# Designing a nanobody against a luciferase-like monooxygenase

The target is a luciferase-like monooxygenase from Actinomycetes.

Target sequence: MYSRRHIDLLRVVSADVVVAEDEATARELATGYGLWVRSIRSGEGAIPFPTPDEARAHHWSAADRELVADRTQTQFVGSPAGVADQLEVLRDATGADELLITTITHDHADRVRSYELLAEEWARR

Starting nanobody, numbered sequentially along the chain: QVQLQESGGGLVQPGGSLRLSCAASGTINTLGLMGWYRQAPGKERELVASIYNQRYIKYAESVEGRFTISRDNVKNTLYLQMNSLKPEDTAMYYCRDLFNMSWGQGTQVTVSS

The predicted pose of the binder on its target:
Amino acid sequence: MYSRRHIDLLRVVSADVVVAEDEATARELATGYGLWVRSIRSGEGAIPFPTPDEARAHHWSAADRELVADRTQTQFVGSPAGVADQLEVLRDATGADELLITTITHDHADRVRSYELLAEEWARR
Amino acid sequence: QVQLQESGGGLVQPGGSLRLSCAASGTINTLGLMGWYRQAPGKERELVASIYNQRYIKYAESVEGRFTISRDNVKNTLYLQMNSLKPEDTAMYYCRDLFNMSWGQGTQVTVSS
Repeated sequence: MYSRRHIDLLRVVSADVVVAEDEATARELATGYGLWVRSIRSGEGAIPFPTPDEARAHHWSAADRELVADRTQTQFVGSPAGVADQLEVLRDATGADELLITTITHDHADRVRSYELLAEEWARR
Repeated sequence: QVQLQESGGGLVQPGGSLRLSCAASGTINTLGLMGWYRQAPGKERELVASIYNQRYIKYAESVEGRFTISRDNVKNTLYLQMNSLKPEDTAMYYCRDLFNMSWGQGTQVTVSS
């Protein structure tokens, strides 16, 4: 028989992040997130992650906003210090042993830079 | 900015039950990480229960099995069902939006013979 009383269970909590050198830049990089989520949930298949201009041009219905609100309201977007502070709150409040970090942006370089900035900040803590 | 208002506290006998409510209003940036805290006289506020994305729930060991956190997304209201109450549960109870660091004003729960 195998059970929880003999092994500590590893709690993993997922967090979607976009990190840049400053908060305004990070918000710009994240602009397409709602439209990208909408494309997945609408059944037409995922589009390439939009540029900010493409996302701003999208005409949002109330139904579309509701469809994606849970994801856009729970994304961590900001400076390295700001996002790391929020992730520490998440870790402590959920009891997470590990945080699984995901990032999506229009440009791959921005995605790599986001991971780099967050990893550098996290290592200092 | 979220504004939070707790209700449902009161005086109850040991073994009794109460349900606390926390109505959220104002700025709609709800990150979905909400919690209940309590503070007994002379003690620090402590986390009682938290809920993230309606999926990740954590309870303090002292209340696990007796308290249940839940959320009504239609009413935008956080709940704490408190059963089998003990004198040790006497405290001011606060809800919190942990990402916006917002607190409610609190609701008093007193468990006494």

All structures and binding outcomes here come from computational prediction, not from laboratory measurement.

## The CDR2 and CDR3 contacts

Problem: What happens when the binder loses two aromatic rings through Y56→G/F99→L?

Solution: Predicted affinity decreases. In the starting design, Y56 in CDR2 rests against target V13, and F99 in CDR3 meets target F76, Q86 and V89. The variant cannot be placed reliably on the target. Lost nonpolar surface is a plausible cause, but neither change can be blamed individually.

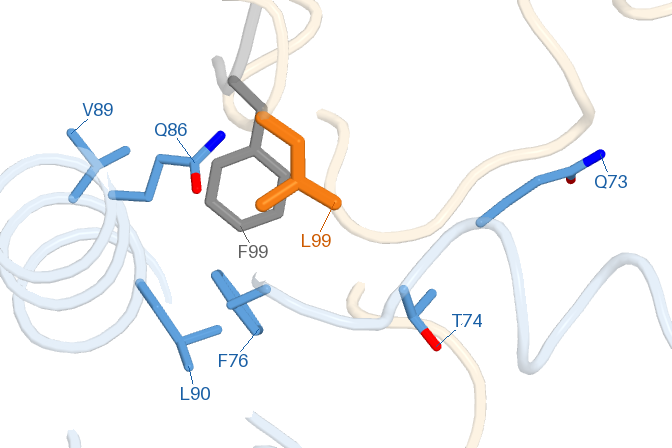
F99→L near target F76, Q86 and V89, with the old side chain gray, the new one orange and target residues blue. Only one of the repeated predictions is pictured each time, with dashes for its possible hydrogen bonds; some don't hold up in repeat predictions, and the text doesn't count them.

Problem: How does the binder respond to N53→S/L98→I?

Solution: The score is essentially unchanged, and the starting design remains the running best. The shorter S53 only grazes target T74, which N53 contacted more fully. In CDR3, I98 brushes target V89 and A93 as lightly as leucine did.

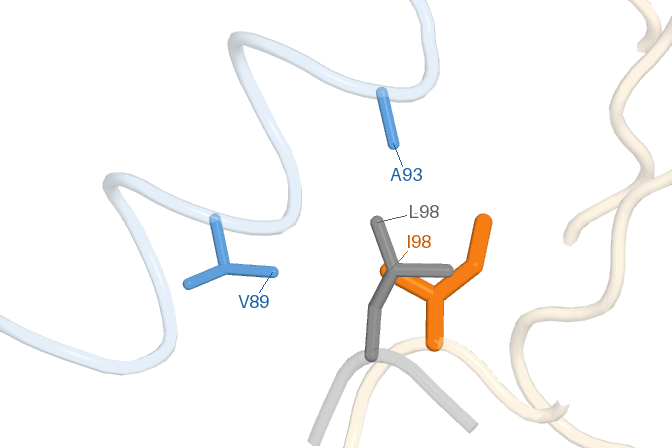
L98→I beside target V89 and A93.

Problem: What does I57→T/K58→H do in CDR2?

Solution: It is computed to be favorable and becomes the running best. Position 57 stays in slight contact with target R11. H58 gives up lysine's hydrogen bond to the target D92 backbone, but keeps T94 and adds G95, while binder framework residue L47 now meets target A93. A compact ring may fit this spot well, though the two changes share the credit.

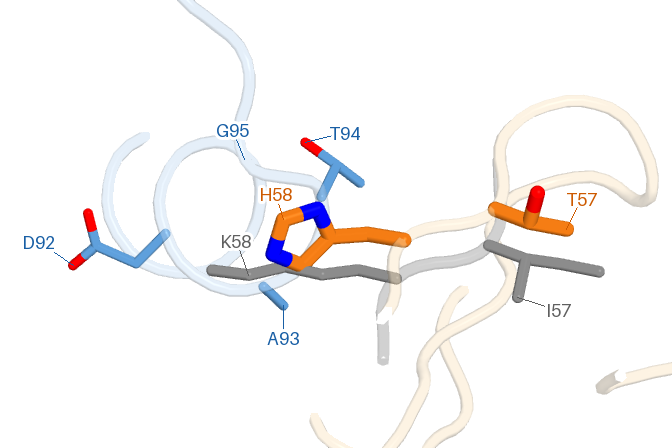
K58→H and I57→T, with target D92, A93, T94 and G95.

Problem: How does I28→L/Y56→S/T57→I/F99→R compare with the running best?

Solution: It is inferior by the score and is dropped. L28 loses a faint contact with target Q73, and I57 still skims R11. S56 loses both tyrosine's contact with target V13 and its hydrogen bond to the S14 backbone, which binder Y52 now bonds instead. R99 keeps target F76, leaves Q86 and bonds to the backbones of Q73 and Q75. The new polar contacts apparently fail to offset the losses.

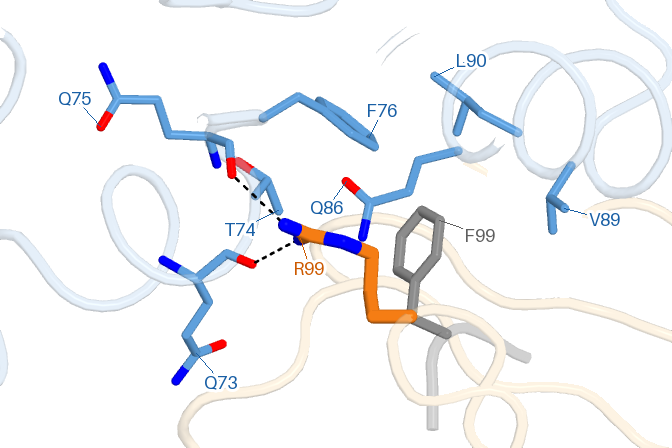
F99→R among target Q73, Q75, F76 and Q86.

## Around binder position 52

Problem: What follows from G32→S/S50→Q/Y52→F/R55→V?

Solution: Predicted affinity decreases sharply, and no dependable binding arrangement emerges. In the running best, G32 grazes target T74, S50 hydrogen-bonds to the A93 backbone, Y52 lies against V13, F76, L90 and T94, and R55 has no consistent partner. Glutamine may be too long for the place S50 occupies, but the other changes could also contribute.

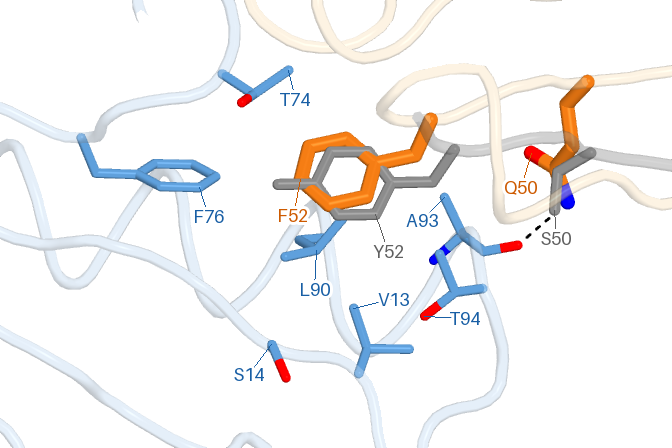
Y52→F and S50→Q, with target V13, F76, L90, A93 and T94.

Problem: How does the binder fare with N29→S/Y52→W/Y56→S/H58→Y?

Solution: The variant is far inferior by the score. S29 loses a light touch on target Q73, and S56 lets go of V13 and S14. W52 trades target T94 for T74, while Y58 meets T94 and G95 as histidine did. Losing the ring at 56 may be costly, although it is not tested alone.

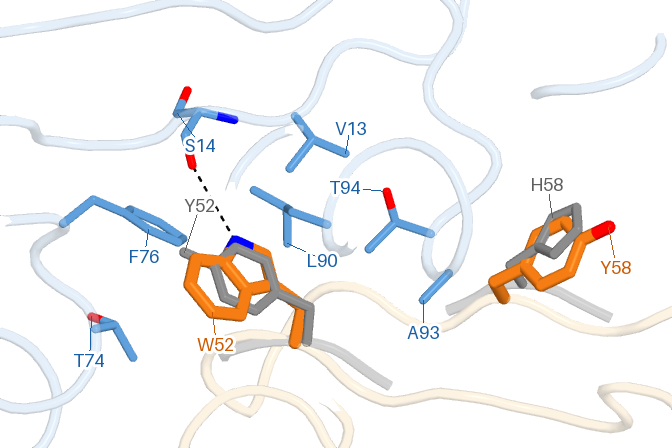
Y52→W and H58→Y, with target V13, T74, F76, L90 and T94.

Problem: And with T30→S/Y52→W/Y56→S/H58→Y?

Solution: This is computed to be unfavorable, so the running best stands. T30 in CDR1 contacted target D70 and hydrogen-bonded to Q73, whereas S30 only brushes Q73, a residue binder N29 now leans on. W52 exchanges target V13 for T74, Y58 retains T94 and G95, and S56 again has no lasting partner.

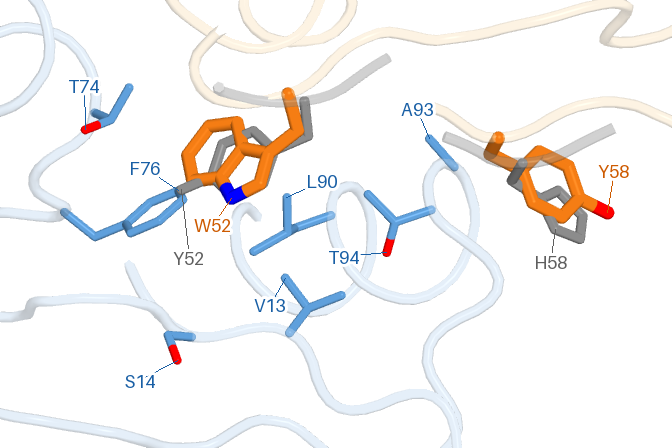
Y52→W and H58→Y near target T74, F76, L90, A93 and T94.

Problem: What does Y52→W do alone?

Solution: Predicted affinity increases, and W52 joins the running best. Tryptophan keeps target F76, L90 and T94 and reaches T74 in place of V13. Its broader ring probably covers this largely nonpolar patch more fully. The two preceding losses therefore seem to come from the accompanying changes, of which Y56→S and H58→Y appear in both.

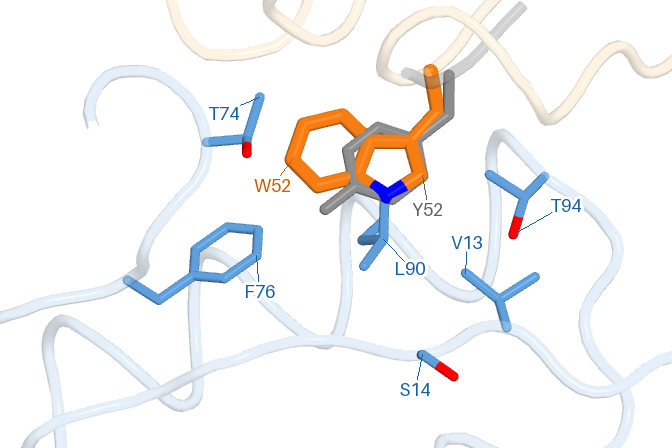
Y52→W among target V13, T74, F76, L90 and T94.

## CDR1 and the flanking contacts

Problem: What is the effect of N29→D/T30→V in CDR1?

Solution: The pair is inferior by the score and is set aside. Neither asparagine nor aspartate at 29 engages the target consistently. Valine resembles threonine in shape but lacks its hydroxyl, and the hydrogen bond from position 30 to target Q73 disappears, which may explain the decline.

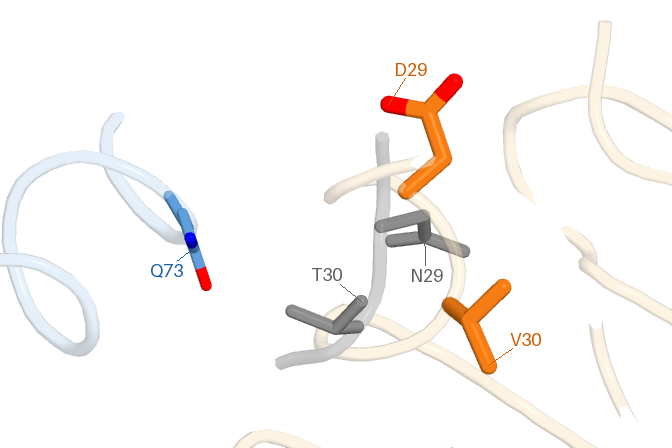
N29→D and T30→V beside target Q73.

Problem: How does L31→Y/H58→R affect the interface?

Solution: Predicted affinity increases, and both changes enter the running best. L31 only skimmed target Q73, but Y31 lies along helix residues A69, D70 and Q73, and its backbone hydrogen-bonds to Q73. R58 keeps target T94 and G95, reaches Y2 and bonds to the D92 backbone. Binder N29 also gains a bond to the target Q73 backbone, and binder N53 meets T74. Either change could drive the gain.

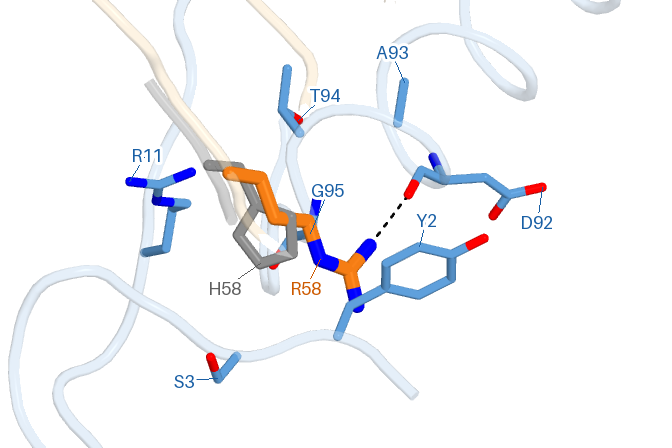
H58→R with target Y2, D92, T94 and G95.

Problem: What happens with Y31→H/R58→M?

Solution: The variant is computed to be unfavorable and is not kept. H31 leaves target A69 and D70, meeting F76 and bonding to the Q73 and Q75 backbones, while binder N29 and T30 lose their bonds to Q73. M58 contacts target A93 and T94 but gives up Y2, G95 and the D92 bond. Binder W52 picks up target A15, apparently too little to compensate.

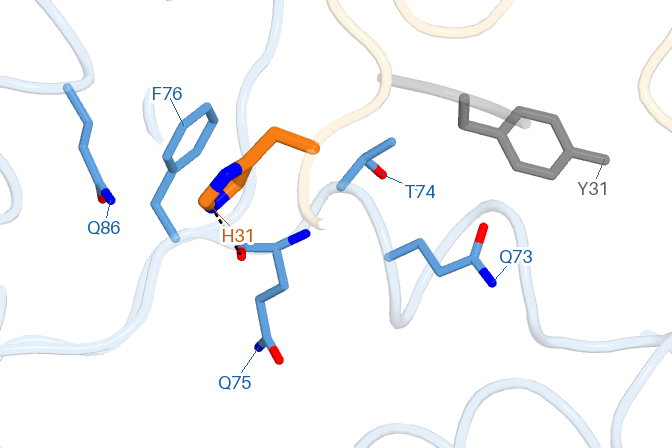
Y31→H near target Q73, Q75 and F76, with the old binder laid onto the new pose.

Problem: What does F99→L do by itself?

Solution: The score holds about level, and the running best keeps F99. Leucine reaches the same target residues, F76, Q86 and V89, so a nonpolar side chain seems sufficient without a ring. This casts suspicion on Y56→G in the first variant, though the surrounding binder has since changed.

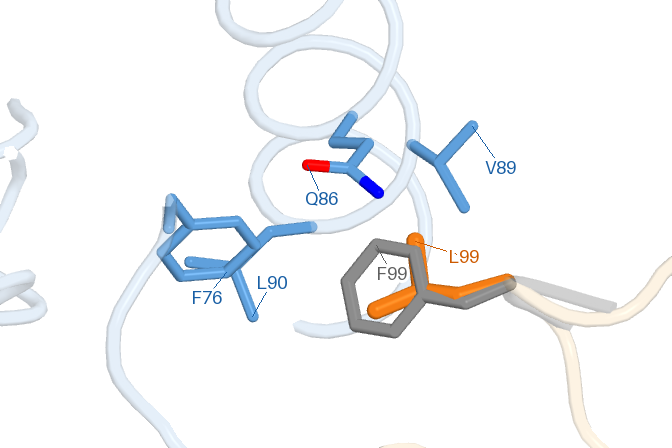
F99→L against target F76, Q86, V89 and L90.

Problem: How does the binder respond to Y31→Q?

Solution: Predicted affinity decreases steeply, so Y31 stays. Glutamine still meets target D70 and Q73 but loses A69, and the backbones of binder residues 30 and 31 no longer bond to Q73. Binder E61 also leaves target S3, while W52 gains A15. Tyrosine's broad ring probably both covers the helix and holds CDR1 in position.

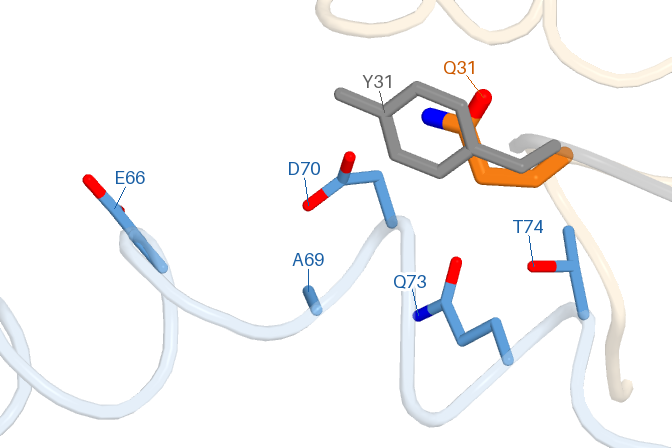
Y31→Q beside target A69, D70 and Q73.

Problem: What comes of N29→D/T30→V/R58→H/L98→F?

Solution: It is superior by the score and becomes the running best. D29 touches target Q73 without asparagine's hydrogen bond, and V30 preserves its backbone bond to Q73. H58 keeps target T94 and G95 but loses Y2 and D92. F98 adds target A93 to V89, while binder L33 leaves V89 and E61 leaves S3.

The larger ring at 98 may help, but it is not isolated. The pair at 29 and 30 was unfavorable earlier and may be tolerated now because, alongside Y31, position 30 bonds through its backbone.

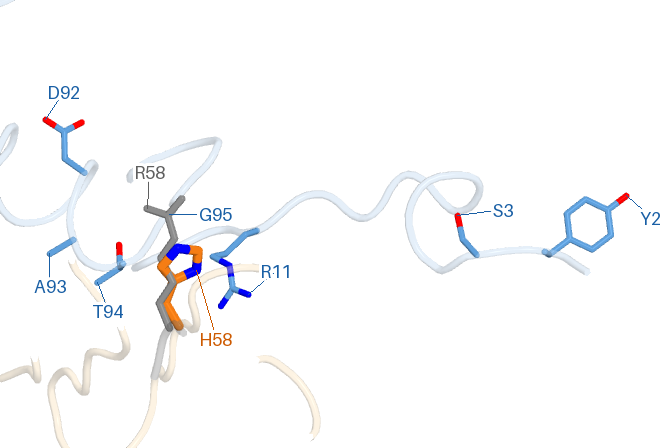
R58→H with target Y2, D92, T94 and G95.

## Around target A93 and V13

Problem: What is the result of L33→F/Y56→F?

Solution: Predicted affinity decreases greatly. The binder shifts: F33 meets target V89 and L90 instead of L90 and A93, and F56 moves from V13 to T94. Binder S50 and F98 lose their A93 contacts, H58 trades G95 for A93, and F99 gains T74. Extra bulk at 33 may displace the binder, though the missing hydroxyl at 56 could also matter.

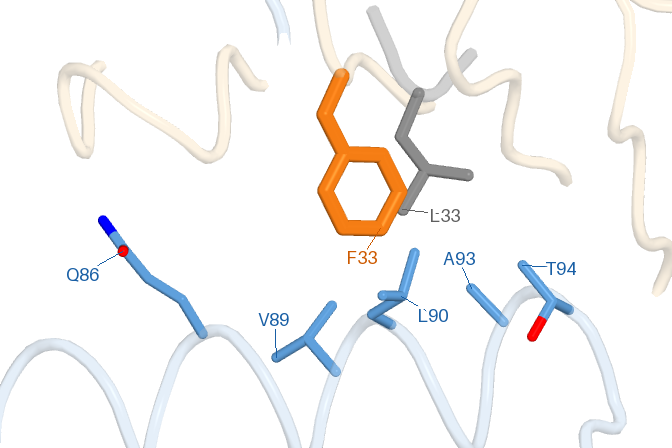
L33→F among target V89, L90, A93 and T94.

Problem: What does a larger ring do at position 58, with H58→W?

Solution: It makes no appreciable difference to the score, and H58 is retained. Tryptophan meets target T94 and G95 just as histidine does, suggesting that the extra bulk fits but finds nothing more to hold.

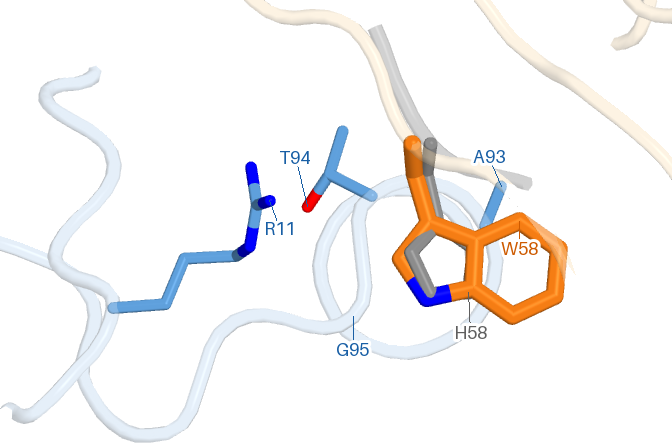
H58→W beside target T94 and G95.

Problem: How does D29→V/Y56→H compare?

Solution: It is inferior by the score and is discarded. V29 still meets target Q73, H56 still meets V13, and binder L33 regains V89. These contacts do not explain the decline.

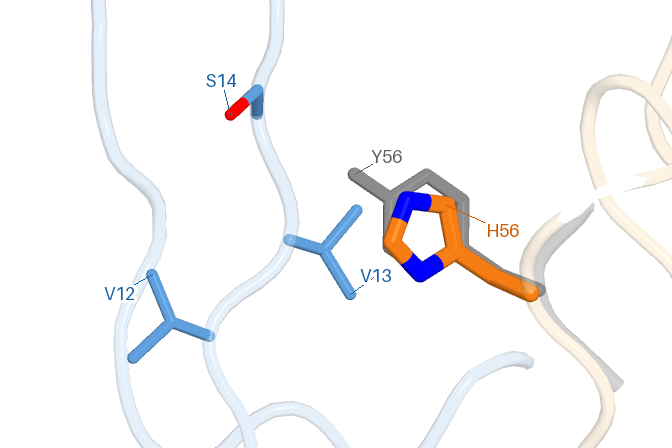
Y56→H near target V12, V13 and S14.

Problem: What happens with L33→W/S50→L?

Solution: The pair is computed to be strongly unfavorable, and the binder has no reliable placement. L33 had nestled against target L90 and A93, and S50 had bonded to the A93 backbone. Both replacements are larger and leucine has no hydroxyl, so crowding and a lost bond are plausible causes.

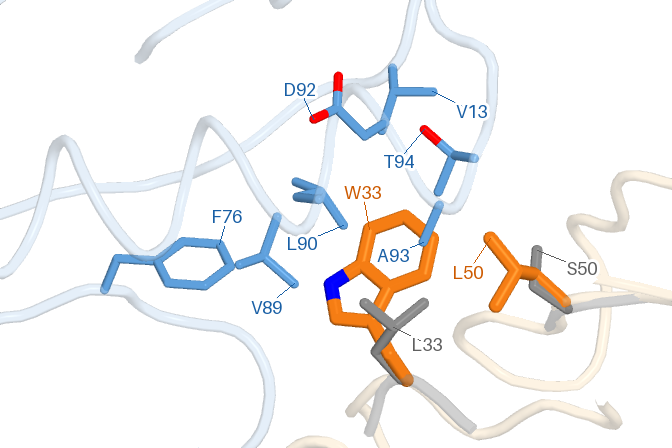
L33→W and S50→L near target L90 and A93, with the variant laid onto the earlier design's pose.

Problem: What is the effect of V30→Q/S50→Q?

Solution: Predicted affinity decreases markedly, leaving the running best as it is. Q30 keeps the backbone bond to target Q73. Q50 presses against target A93 and T94 without serine's hydrogen bond, and binder L47 loses A93. The disturbed contacts point to position 50, though it is not changed alone.

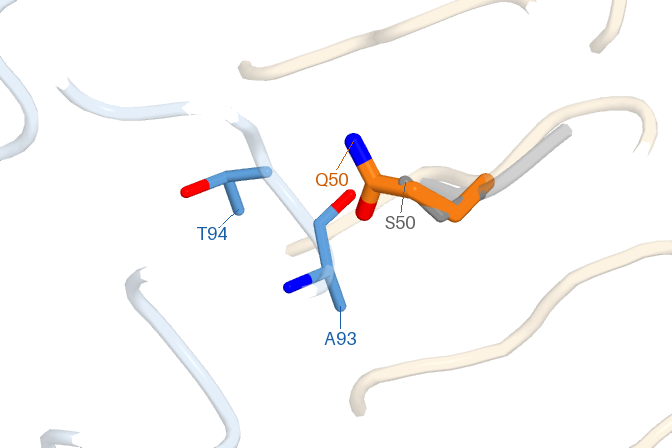
S50→Q beside target A93 and T94.

## What this target wants from a binder

The best design overall carries N29→D/T30→V/L31→Y/Y52→W/I57→T/K58→H/L98→F. It is far superior to the start by the score, and its interface is predicted with confidence.

Final sequence: QVQLQESGGGLVQPGGSLRLSCAASGTIDVYGLMGWYRQAPGKERELVASIWNQRYTHYAESVEGRFTISRDNVKNTLYLQMNSLKPEDTAMYYCRDFFNMSWGQGTQVTVSS

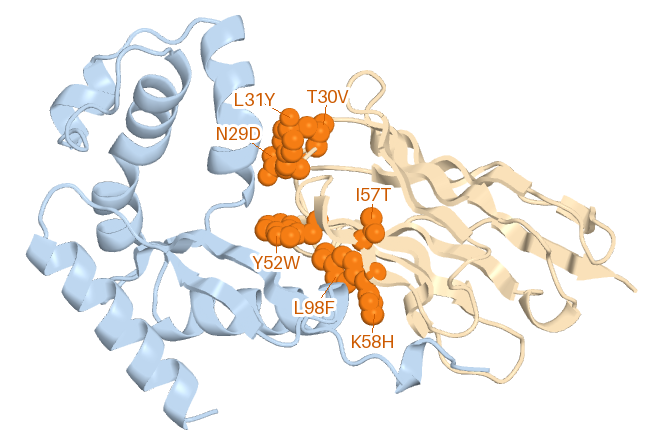
The whole final complex, with the target pale blue, the binder pale orange and side chains that differ from the start as orange spheres.

The predictions favor large aromatics at two binder positions: tryptophan at 52, over target T74, F76, L90 and T94, and tyrosine at 31, along the helix bearing A69, D70 and Q73. Single changes support both choices. Target Q73 also takes hydrogen bonds from the binder backbone at 30 and 31.

Around target A93, the predictions favor a close fit, with leucine at binder position 33 and a small, hydrogen-bonding serine at 50. They also favor keeping tyrosine at 56, against target V13. Every variant that enlarges 33 or 50, or replaces Y56, scores lower, although each carries other changes too.

In CDR3, nonpolar side chains suit the surface around target V89: phenylalanine at 98 belongs to a favorable combination, and phenylalanine or leucine serves at 99. Position 58, over target T94 and G95, is more permissive, with histidine and arginine both appearing in improved designs and tryptophan matching histidine.

By these predictions, the things to avoid are added bulk at binder positions 33 and 50, glutamine at 31, loss of the tyrosine at 56, and giving up nonpolar contact merely to add hydrogen bonds.